Biochemist: Which surface of the target, a bacterial DUF7662 domain-containing protein, does the binder cover?

The target sequence is: MPGKYEPLELYLRAVSDKKNEITLSFTDVERIIGAKLPASAMAHQAWWGNQRDTRNRPQAHAWLSAGFRVDMVNQNGANASVRFIRRTKDSLQNP

The starting design, a 65-residue minibinder, is: QQQQQKKKTEREIFTKEILLEILQITMKQLEEAAAAGGKEVKKKKKDLRKVLKVLQKLQQQQQQQ

Modelled complex:
């Protein structure tokens, strides 16, 4: 079984190199990972943080490893979405 | 007992569907890279291998069960 957020990593790696940003609704994210987002993702902006230490944050490992960072999150129900921005070519990539 | 197994089976089916969608997108990008003079072909092949490896892992787990 792949990790819960591994499909998100693979999806972001498939974003065209010509696109430096992509916005996904929370419904899109749930479709990609095949599971519901946890309550913390819905309630806490910190869940979407870009801290480099991802040992207990597999969601952040997924987008950081794919070369993205979260730029903005909107947690308003019907408009819930997250914007990922492609990182510069080195500094935030984790193992 | 049936609810927990049904929940796992639905997640596995849904995960396979999204990975196949990603595979289709990645294959299209590889074709576009080749048509555009071959830039990025190696990168897209690497991405494709990652998706295939995850699909193979999922398929092997289903075979064991």
């Amino acid at each position: 079984m792949p990790g819960k957020y591994e499909p998100l990593e693979l999806y972001l790696r498939a974003v065209s190199d010509k696109k430096n940003e992509i916005t996904l609704s929370f419904t899109d994210v749930e479709r990609i990972i095949g599971a519901k987002l946890p309550a913390s993702a819905m309630a806490h902006q910190a869940w979407w943080g870009n801290q480099r230490d991802t040992r207990n944050r597999p969601q952040a490992h997924a987008w950081l490893s794919a070369g993205f960072r979260v730029d903005m999150v909107n947690q308003n129900g019907a408009n819930a979405s997250v914007r990922f921005i492609r990182r510069t070519k080195d500094s935030l990539q984790n193992p | 007992q049936q609810q927990q197994q049904k929940k796992k089976t639905e997640r596995e089916i849904f995960t396979k569907e999204i990975l196949l969608e990603i595979l289709q997108i990645t294959m299209k990008q590889l074709e576009e890279a080749a048509a555009a003079g071959g830039k990025e072909v190696k990168k897209k092949k690497k991405d494709l291998r990652k998706v295939l490896k995850v699909l193979q892992k999922l398929q092997q787990q289903q075979q064991q069960q």

Structural biologist: Its two helices lie across the target's N-terminus, the helix carrying Leu10, Tyr11, Arg13 and Ala14, and a neighbouring patch at Arg31 and Ile32. The surface mixes hydrophobic and charged side chains. All the structures and binding outcomes here come from computation, not measurement.

Biochemist: Take the binder's Ile25 to Thr. Is that mutant predicted to bind better?

Structural biologist: No, about equally. In the first helix, Ile25 only grazes the target's Ala14, while Thr packs against it. Elsewhere, the binder's Val54 loses the target's Leu10, and its Glu40 is no longer near the like-charged Asp17. These shifts may cancel. The starting design remains the baseline.

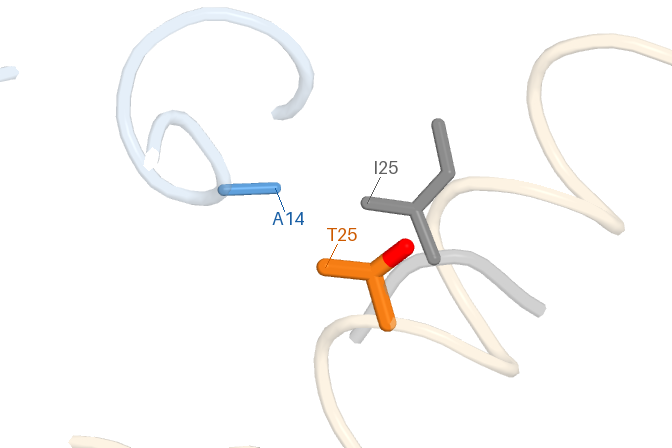
Ile25 to Thr beside the target's Ala14, with the old side chain gray, the new one orange and target residues blue. These views use one predicted model apiece and draw its polar contacts as dashes; the text follows the consensus of the predictions, so the two can differ.

Biochemist: Are Arg11 to Tyr, Phe14 to Asp and Leu58 to Glu, together, predicted to be deleterious?

Structural biologist: Yes, severely. In the baseline, Phe14 rests on the target's Arg31, Arg11 brushes its Gly34 and Ala35, and Leu58 skims its Pro2. The mutant has no reliable placement on the target, so I can't describe new contacts or single out a change.

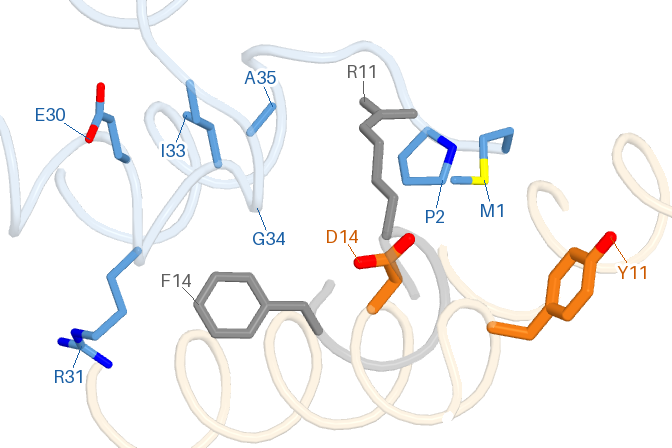
Arg11 to Tyr and Phe14 to Asp, overlaid on the baseline pose near the target's Arg31, Gly34 and Ala35.

Biochemist: Would you label Arg11 to Phe with Lys44 to Tyr a predicted gain, loss or neutral?

Structural biologist: A loss. Arg11 lies at the edge of the target's Gly34 loop, and Lys44, in the second helix, just reaches the target's Arg13. Rigid rings may suit those margins less than flexible charged chains, but the mutant's pose is too uncertain to tell.

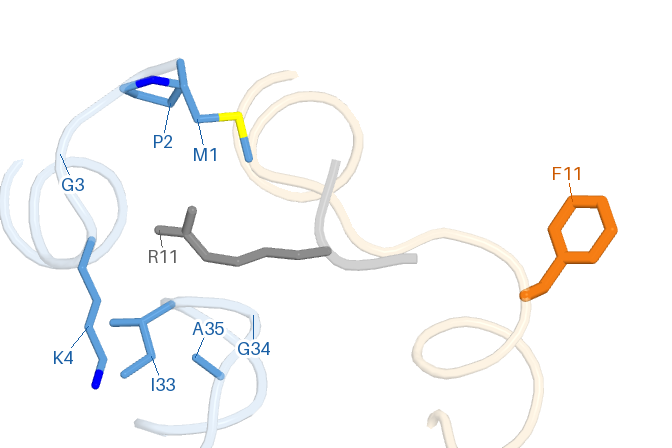
Arg11 to Phe, overlaid on the baseline pose near the target's Gly34 and Ala35.

Biochemist: Does Arg11 to Val with Ile25 to Trp weaken predicted binding?

Structural biologist: Yes, greatly, and no dependable pose emerges. Val has much less reach toward the target's loop, and Trp may be too bulky beside its Ala14. Either could be responsible.

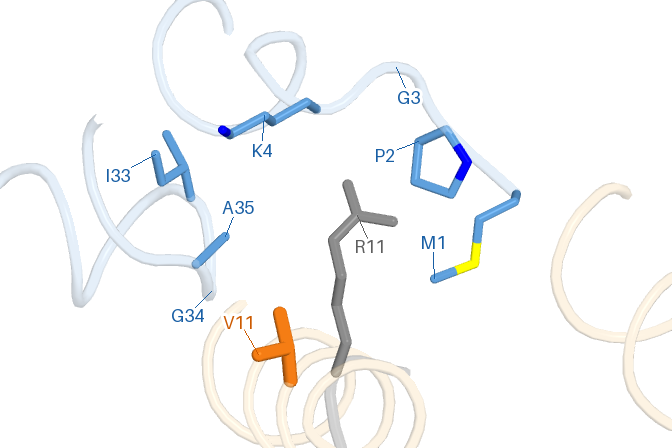
Arg11 to Val, overlaid on the baseline pose near the target's Gly34 and Ala35.

Biochemist: In the model, do Thr26 to Leu, Val51 to Asp and Gln61 to Tyr tighten or loosen the complex?

Structural biologist: They loosen it sharply, leaving its arrangement uncertain. Thr26 and Val51 originally sit lightly against the target's Ala14 and Leu10, and Gln61 lies on its Met1. I suspect the carboxylate beside hydrophobic Leu10, since shielding a charge from water is costly, but that change isn't isolated.

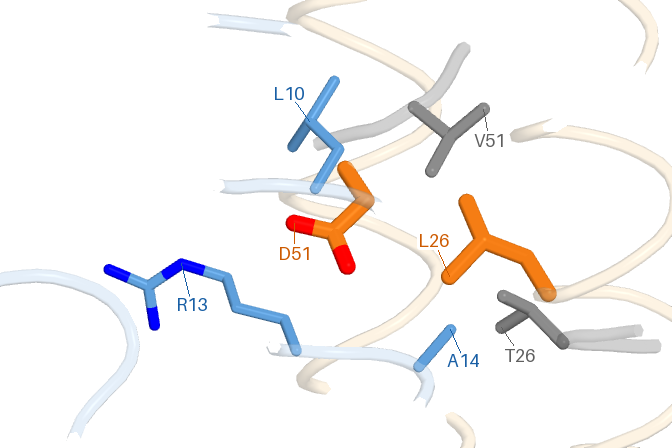
Val51 to Asp and Thr26 to Leu, overlaid on the baseline pose with the target's Leu10, Arg13 and Ala14.

Biochemist: Is Ile22 to Val with Glu40 to Tyr a predicted improvement on the baseline?

Structural biologist: Yes. Ile22 packs against the target's Leu10 and Tyr11, and the smaller Val keeps only Tyr11. Replacing Glu40, in the binder's loop, removes a negative charge near the target's Asp17, though Tyr makes no lasting contact. The binder's Ile18 also gains the target's Arg31, and its Lys44 hydrogen-bonds to the target's Arg13 backbone. Less repulsion or better seating could explain it. Both changes enter the baseline.

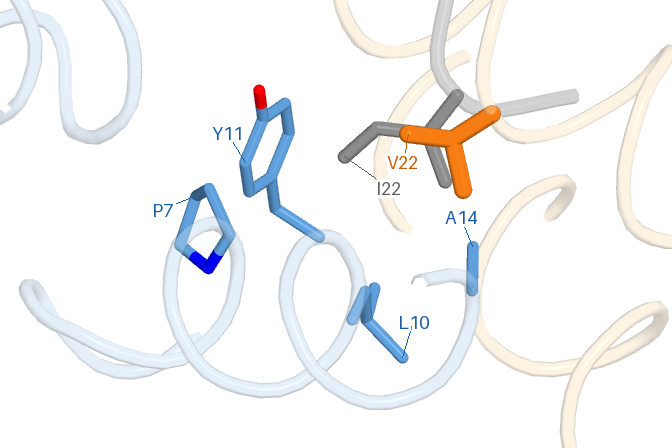
Ile22 to Val among the target's Pro7, Leu10, Tyr11 and Ala14.

Biochemist: Is the Asp47 to Thr mutant predicted to be the better binder?

Structural biologist: No, worse. Both side chains pack on the target's Arg13 from the second helix, and the binder's Val22 even gains the target's Ala14, so the contacts don't explain it. Perhaps Asp's negative charge helps where the binder's lysines approach Arg13.

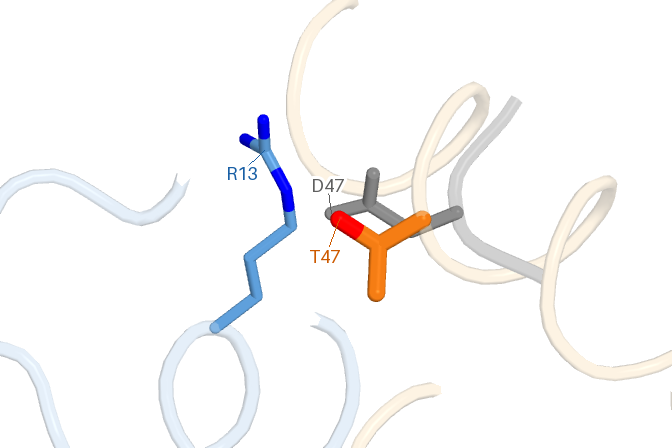
Asp47 to Thr beside the target's Arg13.

Biochemist: Do Lys45 to Arg, Val51 to Ile and Lys57 to Arg harm predicted binding?

Structural biologist: They do. Position 45 stays clear of the target, Ile51 keeps Val's contact with the target's Leu10, and Arg57 holds its Pro2 but gives up Met1. The binder's Thr15 gains the target's Gly34, but Lys44 loses its backbone hydrogen bond, and the binder's Lys50 loses a salt bridge to the target's Glu9. Those polar losses may outweigh the gain.

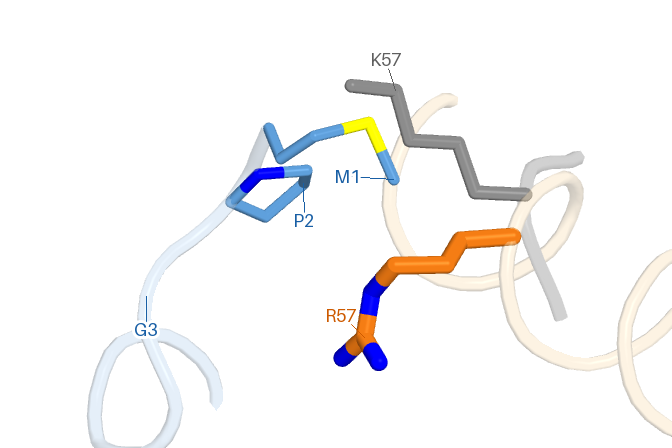
Lys57 to Arg near the target's Met1, Pro2 and Gly3.

Biochemist: Lys50 to Arg alone: predicted gain, loss or neutral?

Structural biologist: A large gain. Lys already pairs with the target's Glu9 and packs on its Leu10. Arg keeps both and adds packing and a salt bridge with Glu6. Its broad guanidinium group can span glutamates a helical turn apart, which probably explains the gain despite the target's positive Arg13 remaining nearby. The binder's Thr15 also picks up the target's Gly34. Arg50 joins the baseline.

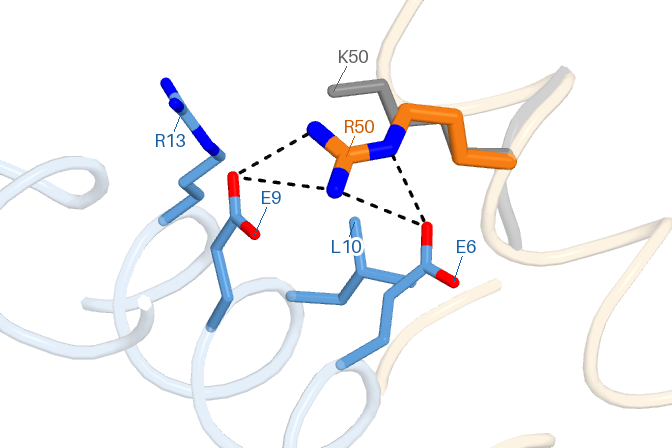
Lys50 to Arg with the target's Glu6, Glu9, Leu10 and Arg13.

Biochemist: Is Gln29 to Tyr expected to weaken binding?

Structural biologist: Yes, drastically. From the first helix, Gln29 hydrogen-bonds to the backbone of the target's Ala14. With Tyr there is no trustworthy pose, possibly because the ring can't put a hydrogen-bonding group in the same spot.

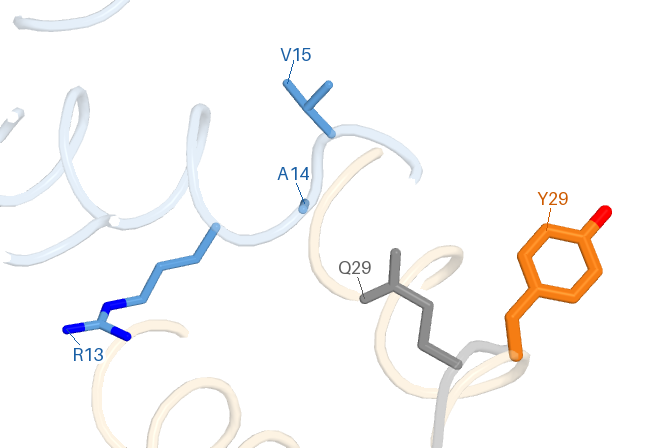
Gln29 to Tyr, overlaid on the baseline pose near the target's Arg13, Ala14 and Val15.

Biochemist: Does Phe14 to Gly with Leu20 to Arg tighten or loosen the modelled complex?

Structural biologist: Neither, to any real extent. Gly gives up Phe's packing on the target's Arg31, and position 20 makes no stable contact either way. The binder's Asp47 gains packing on the target's Arg13. The ring seems dispensable, unless something compensates. The baseline stands.

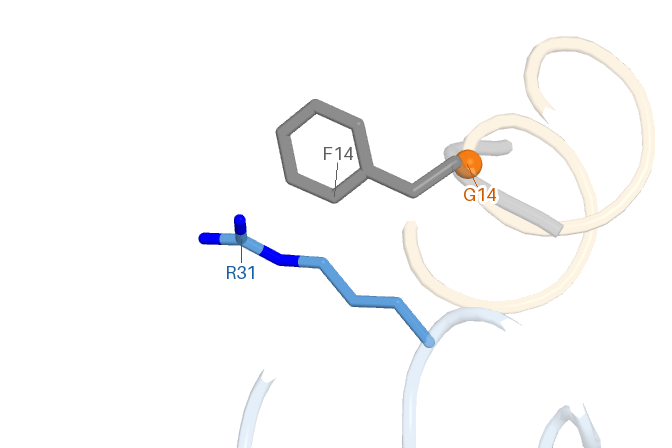
Phe14 to Gly beside the target's Arg31.

Biochemist: Is Gln29 to Lys predicted to improve on the baseline?

Structural biologist: No, it's a long step backward, with no convincing pose. Lys can donate hydrogen bonds, but it is longer than Gln and charged. Taken with Tyr, this suggests the bond to the target's Ala14 backbone needs the particular reach and chemistry of the amide.

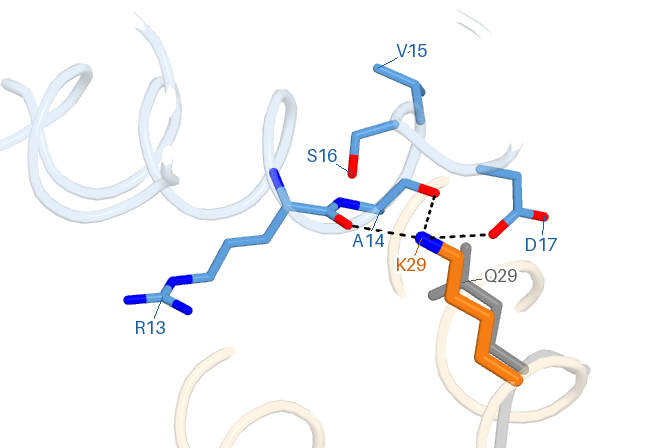
Gln29 to Lys near the target's Arg13, Ala14, Val15 and Asp17.

Biochemist: Do Gln4 to Leu, Val22 to Ala and Val54 to Ser make a better predicted binder?

Structural biologist: No, a far worse one, which the model can't place with confidence. Gln4 has no regular contact, but Val22 packs on the target's Tyr11 and Val54 on its Pro2. Trimming hydrophobic contacts from both helices at once is the likely cost, though I can't apportion it.

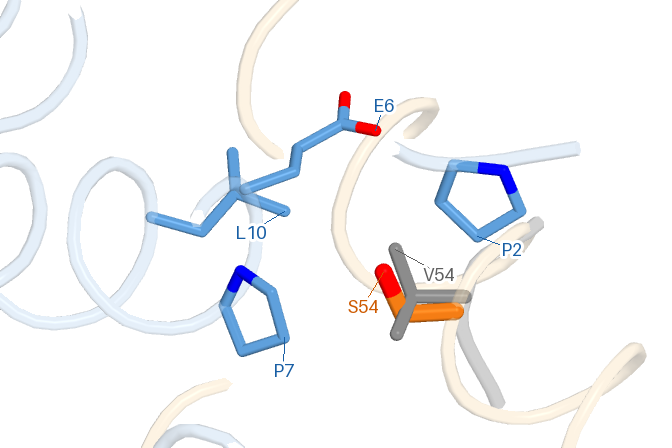
Val54 to Ser, overlaid on the baseline pose with the target's Pro2, Glu6, Pro7 and Leu10.

Biochemist: Is Gln29 to Met with Lys57 to Ala deleterious in the predictions?

Structural biologist: Yes, strongly, and the binding mode is unresolved. Met is close to Gln in size but can't donate the hydrogen bond to the target's Ala14, which fits the other replacements there. However, Ala also removes the chain that lies on the target's Met1 and Pro2, so both may contribute.

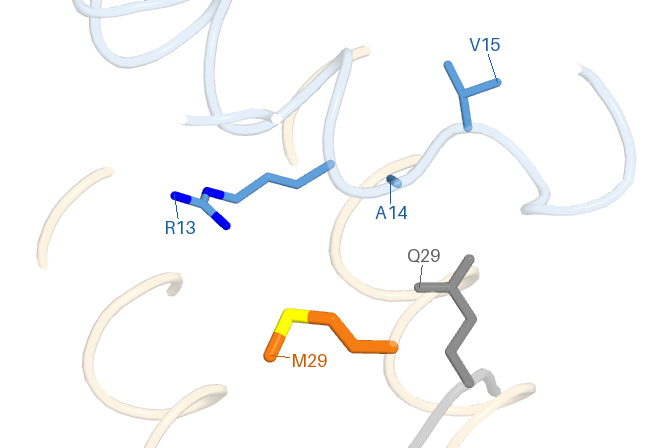
Gln29 to Met, overlaid on the baseline pose near the target's Arg13, Ala14 and Val15.

Biochemist: How would you label the prediction for Arg11 to Met, Ile18 to Leu and Val51 to Phe?

Structural biologist: A heavy loss, without a credible pose. In this baseline, Arg11 packs on the target's Gly34 and Ala35, Ile18 nestles among its Tyr11, Arg31 and Ile32, and Val51 meets its Leu10. Reshaping Ile18 or enlarging Val51 could spoil the fit. Every mutant lacking Arg11 fares worse, but each carries other changes too.

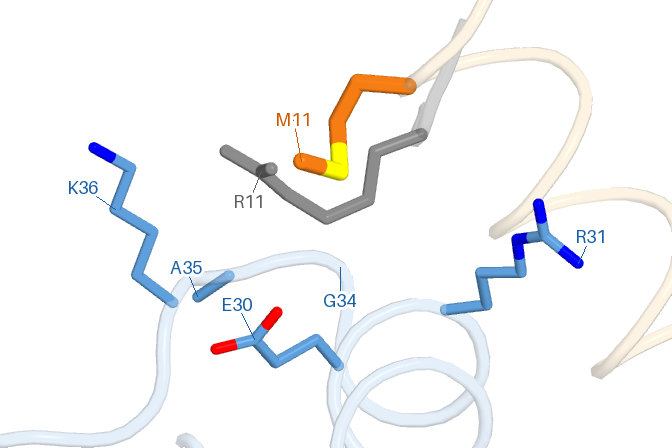
Arg11 to Met, overlaid on the baseline pose near the target's Glu30, Gly34 and Ala35.

Biochemist: Do Lys7 to Glu, Lys43 to Arg and Val54 to Ile weaken modelled binding?

Structural biologist: No, they strengthen it. Val54 touches only the target's Pro2, whereas Ile, a carbon larger, also reaches Glu6 and Pro7. Arg43 is still near the target's like-charged Arg13 but now packs against it, and position 7 stays out of contact. The binder's Gln29 and Asp47 add packing on the target's Ala14 and Leu10, respectively. Fuller packing plausibly explains the gain, and all three changes enter the baseline.

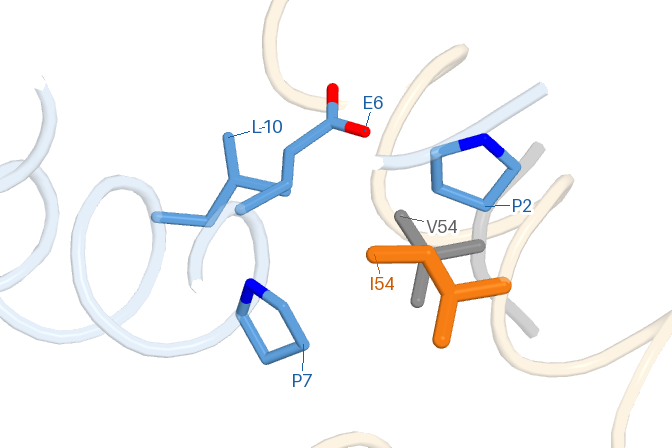
Val54 to Ile against the target's Pro2, Glu6, Pro7 and Leu10.

Biochemist: Does Lys53 to Arg tighten or loosen the computed complex?

Structural biologist: Neither. Lys and Arg both lack a persistent target contact at this second-helix position, so the guanidinium presumably has no partner to exploit. Lys53 stays.

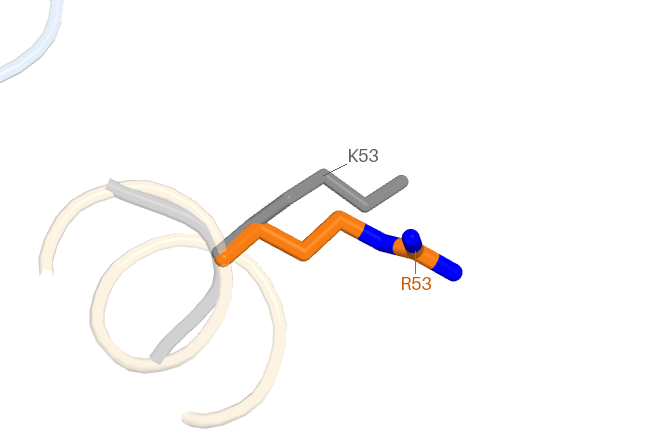
Lys53 to Arg, with no target residue near enough to be drawn.

Biochemist: Is Phe14 to Glu a predicted improvement?

Structural biologist: No, roughly equal. Glu packs on the target's Arg31 as Phe does and adds a salt bridge, whose benefit may be offset by the cost of shedding water. Together with the Gly mutant, that suggests a tolerant position. Phe14 stays.

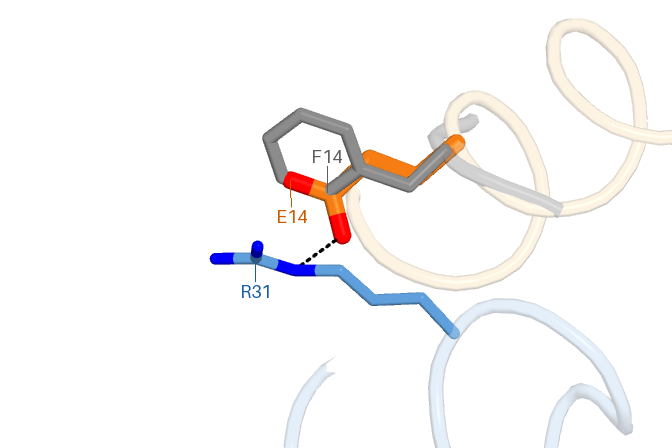
Phe14 to Glu beside the target's Arg31.

Biochemist: Which design is best overall?

Structural biologist: The one carrying Lys7 to Glu, Ile22 to Val, Glu40 to Tyr, Lys43 to Arg, Lys50 to Arg and Val54 to Ile. It is predicted to bind far better than the start, with a confidently modelled interface.

Its sequence is: QQQQQKEKTEREIFTKEILLEVLQITMKQLEEAAAAGGKYVKRKKKDLRRVLKILQKLQQQQQQQ

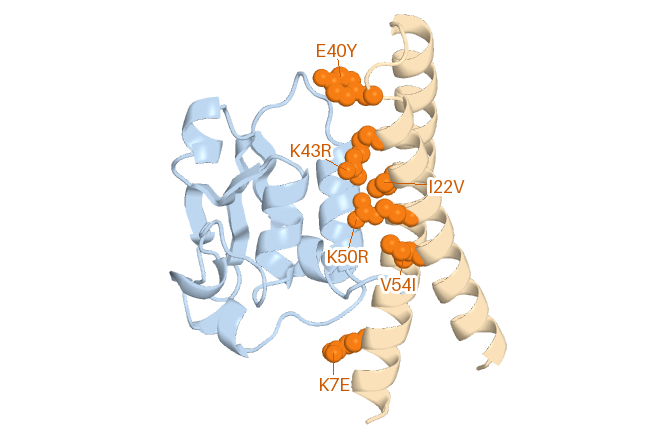
The whole final complex, with the target pale blue, the binder pale orange and side chains that differ from the start as orange spheres.

Biochemist: So what does this target want from a binder?

Structural biologist: The clearest predicted preferences are Arg at binder position 50, bridging the target's Glu6 and Glu9, and Gln at 29, hydrogen-bonding to its Ala14 backbone. Asp is also favored over Thr at 47, near the target's Leu10 and Arg13.

Around these, the predictions favor medium-sized, branched hydrophobic side chains, though the evidence comes from combined changes: Ile18 and Val22 on the target's Tyr11, Val51 on its Leu10, and Ile54 on its Pro2 and Pro7. At the margins they favor keeping long basic chains, with Arg11 on the target's Gly34 loop, Arg43 and Lys44 at its Arg13, and Lys57 on its Pro2. Binder positions 14 and 53 look more forgiving.

Above all, they argue against replacing Gln29. More tentatively, avoid a charge or a large ring at 51, shrinking 22 and 54 together, and an acid at 40 near the target's Asp17.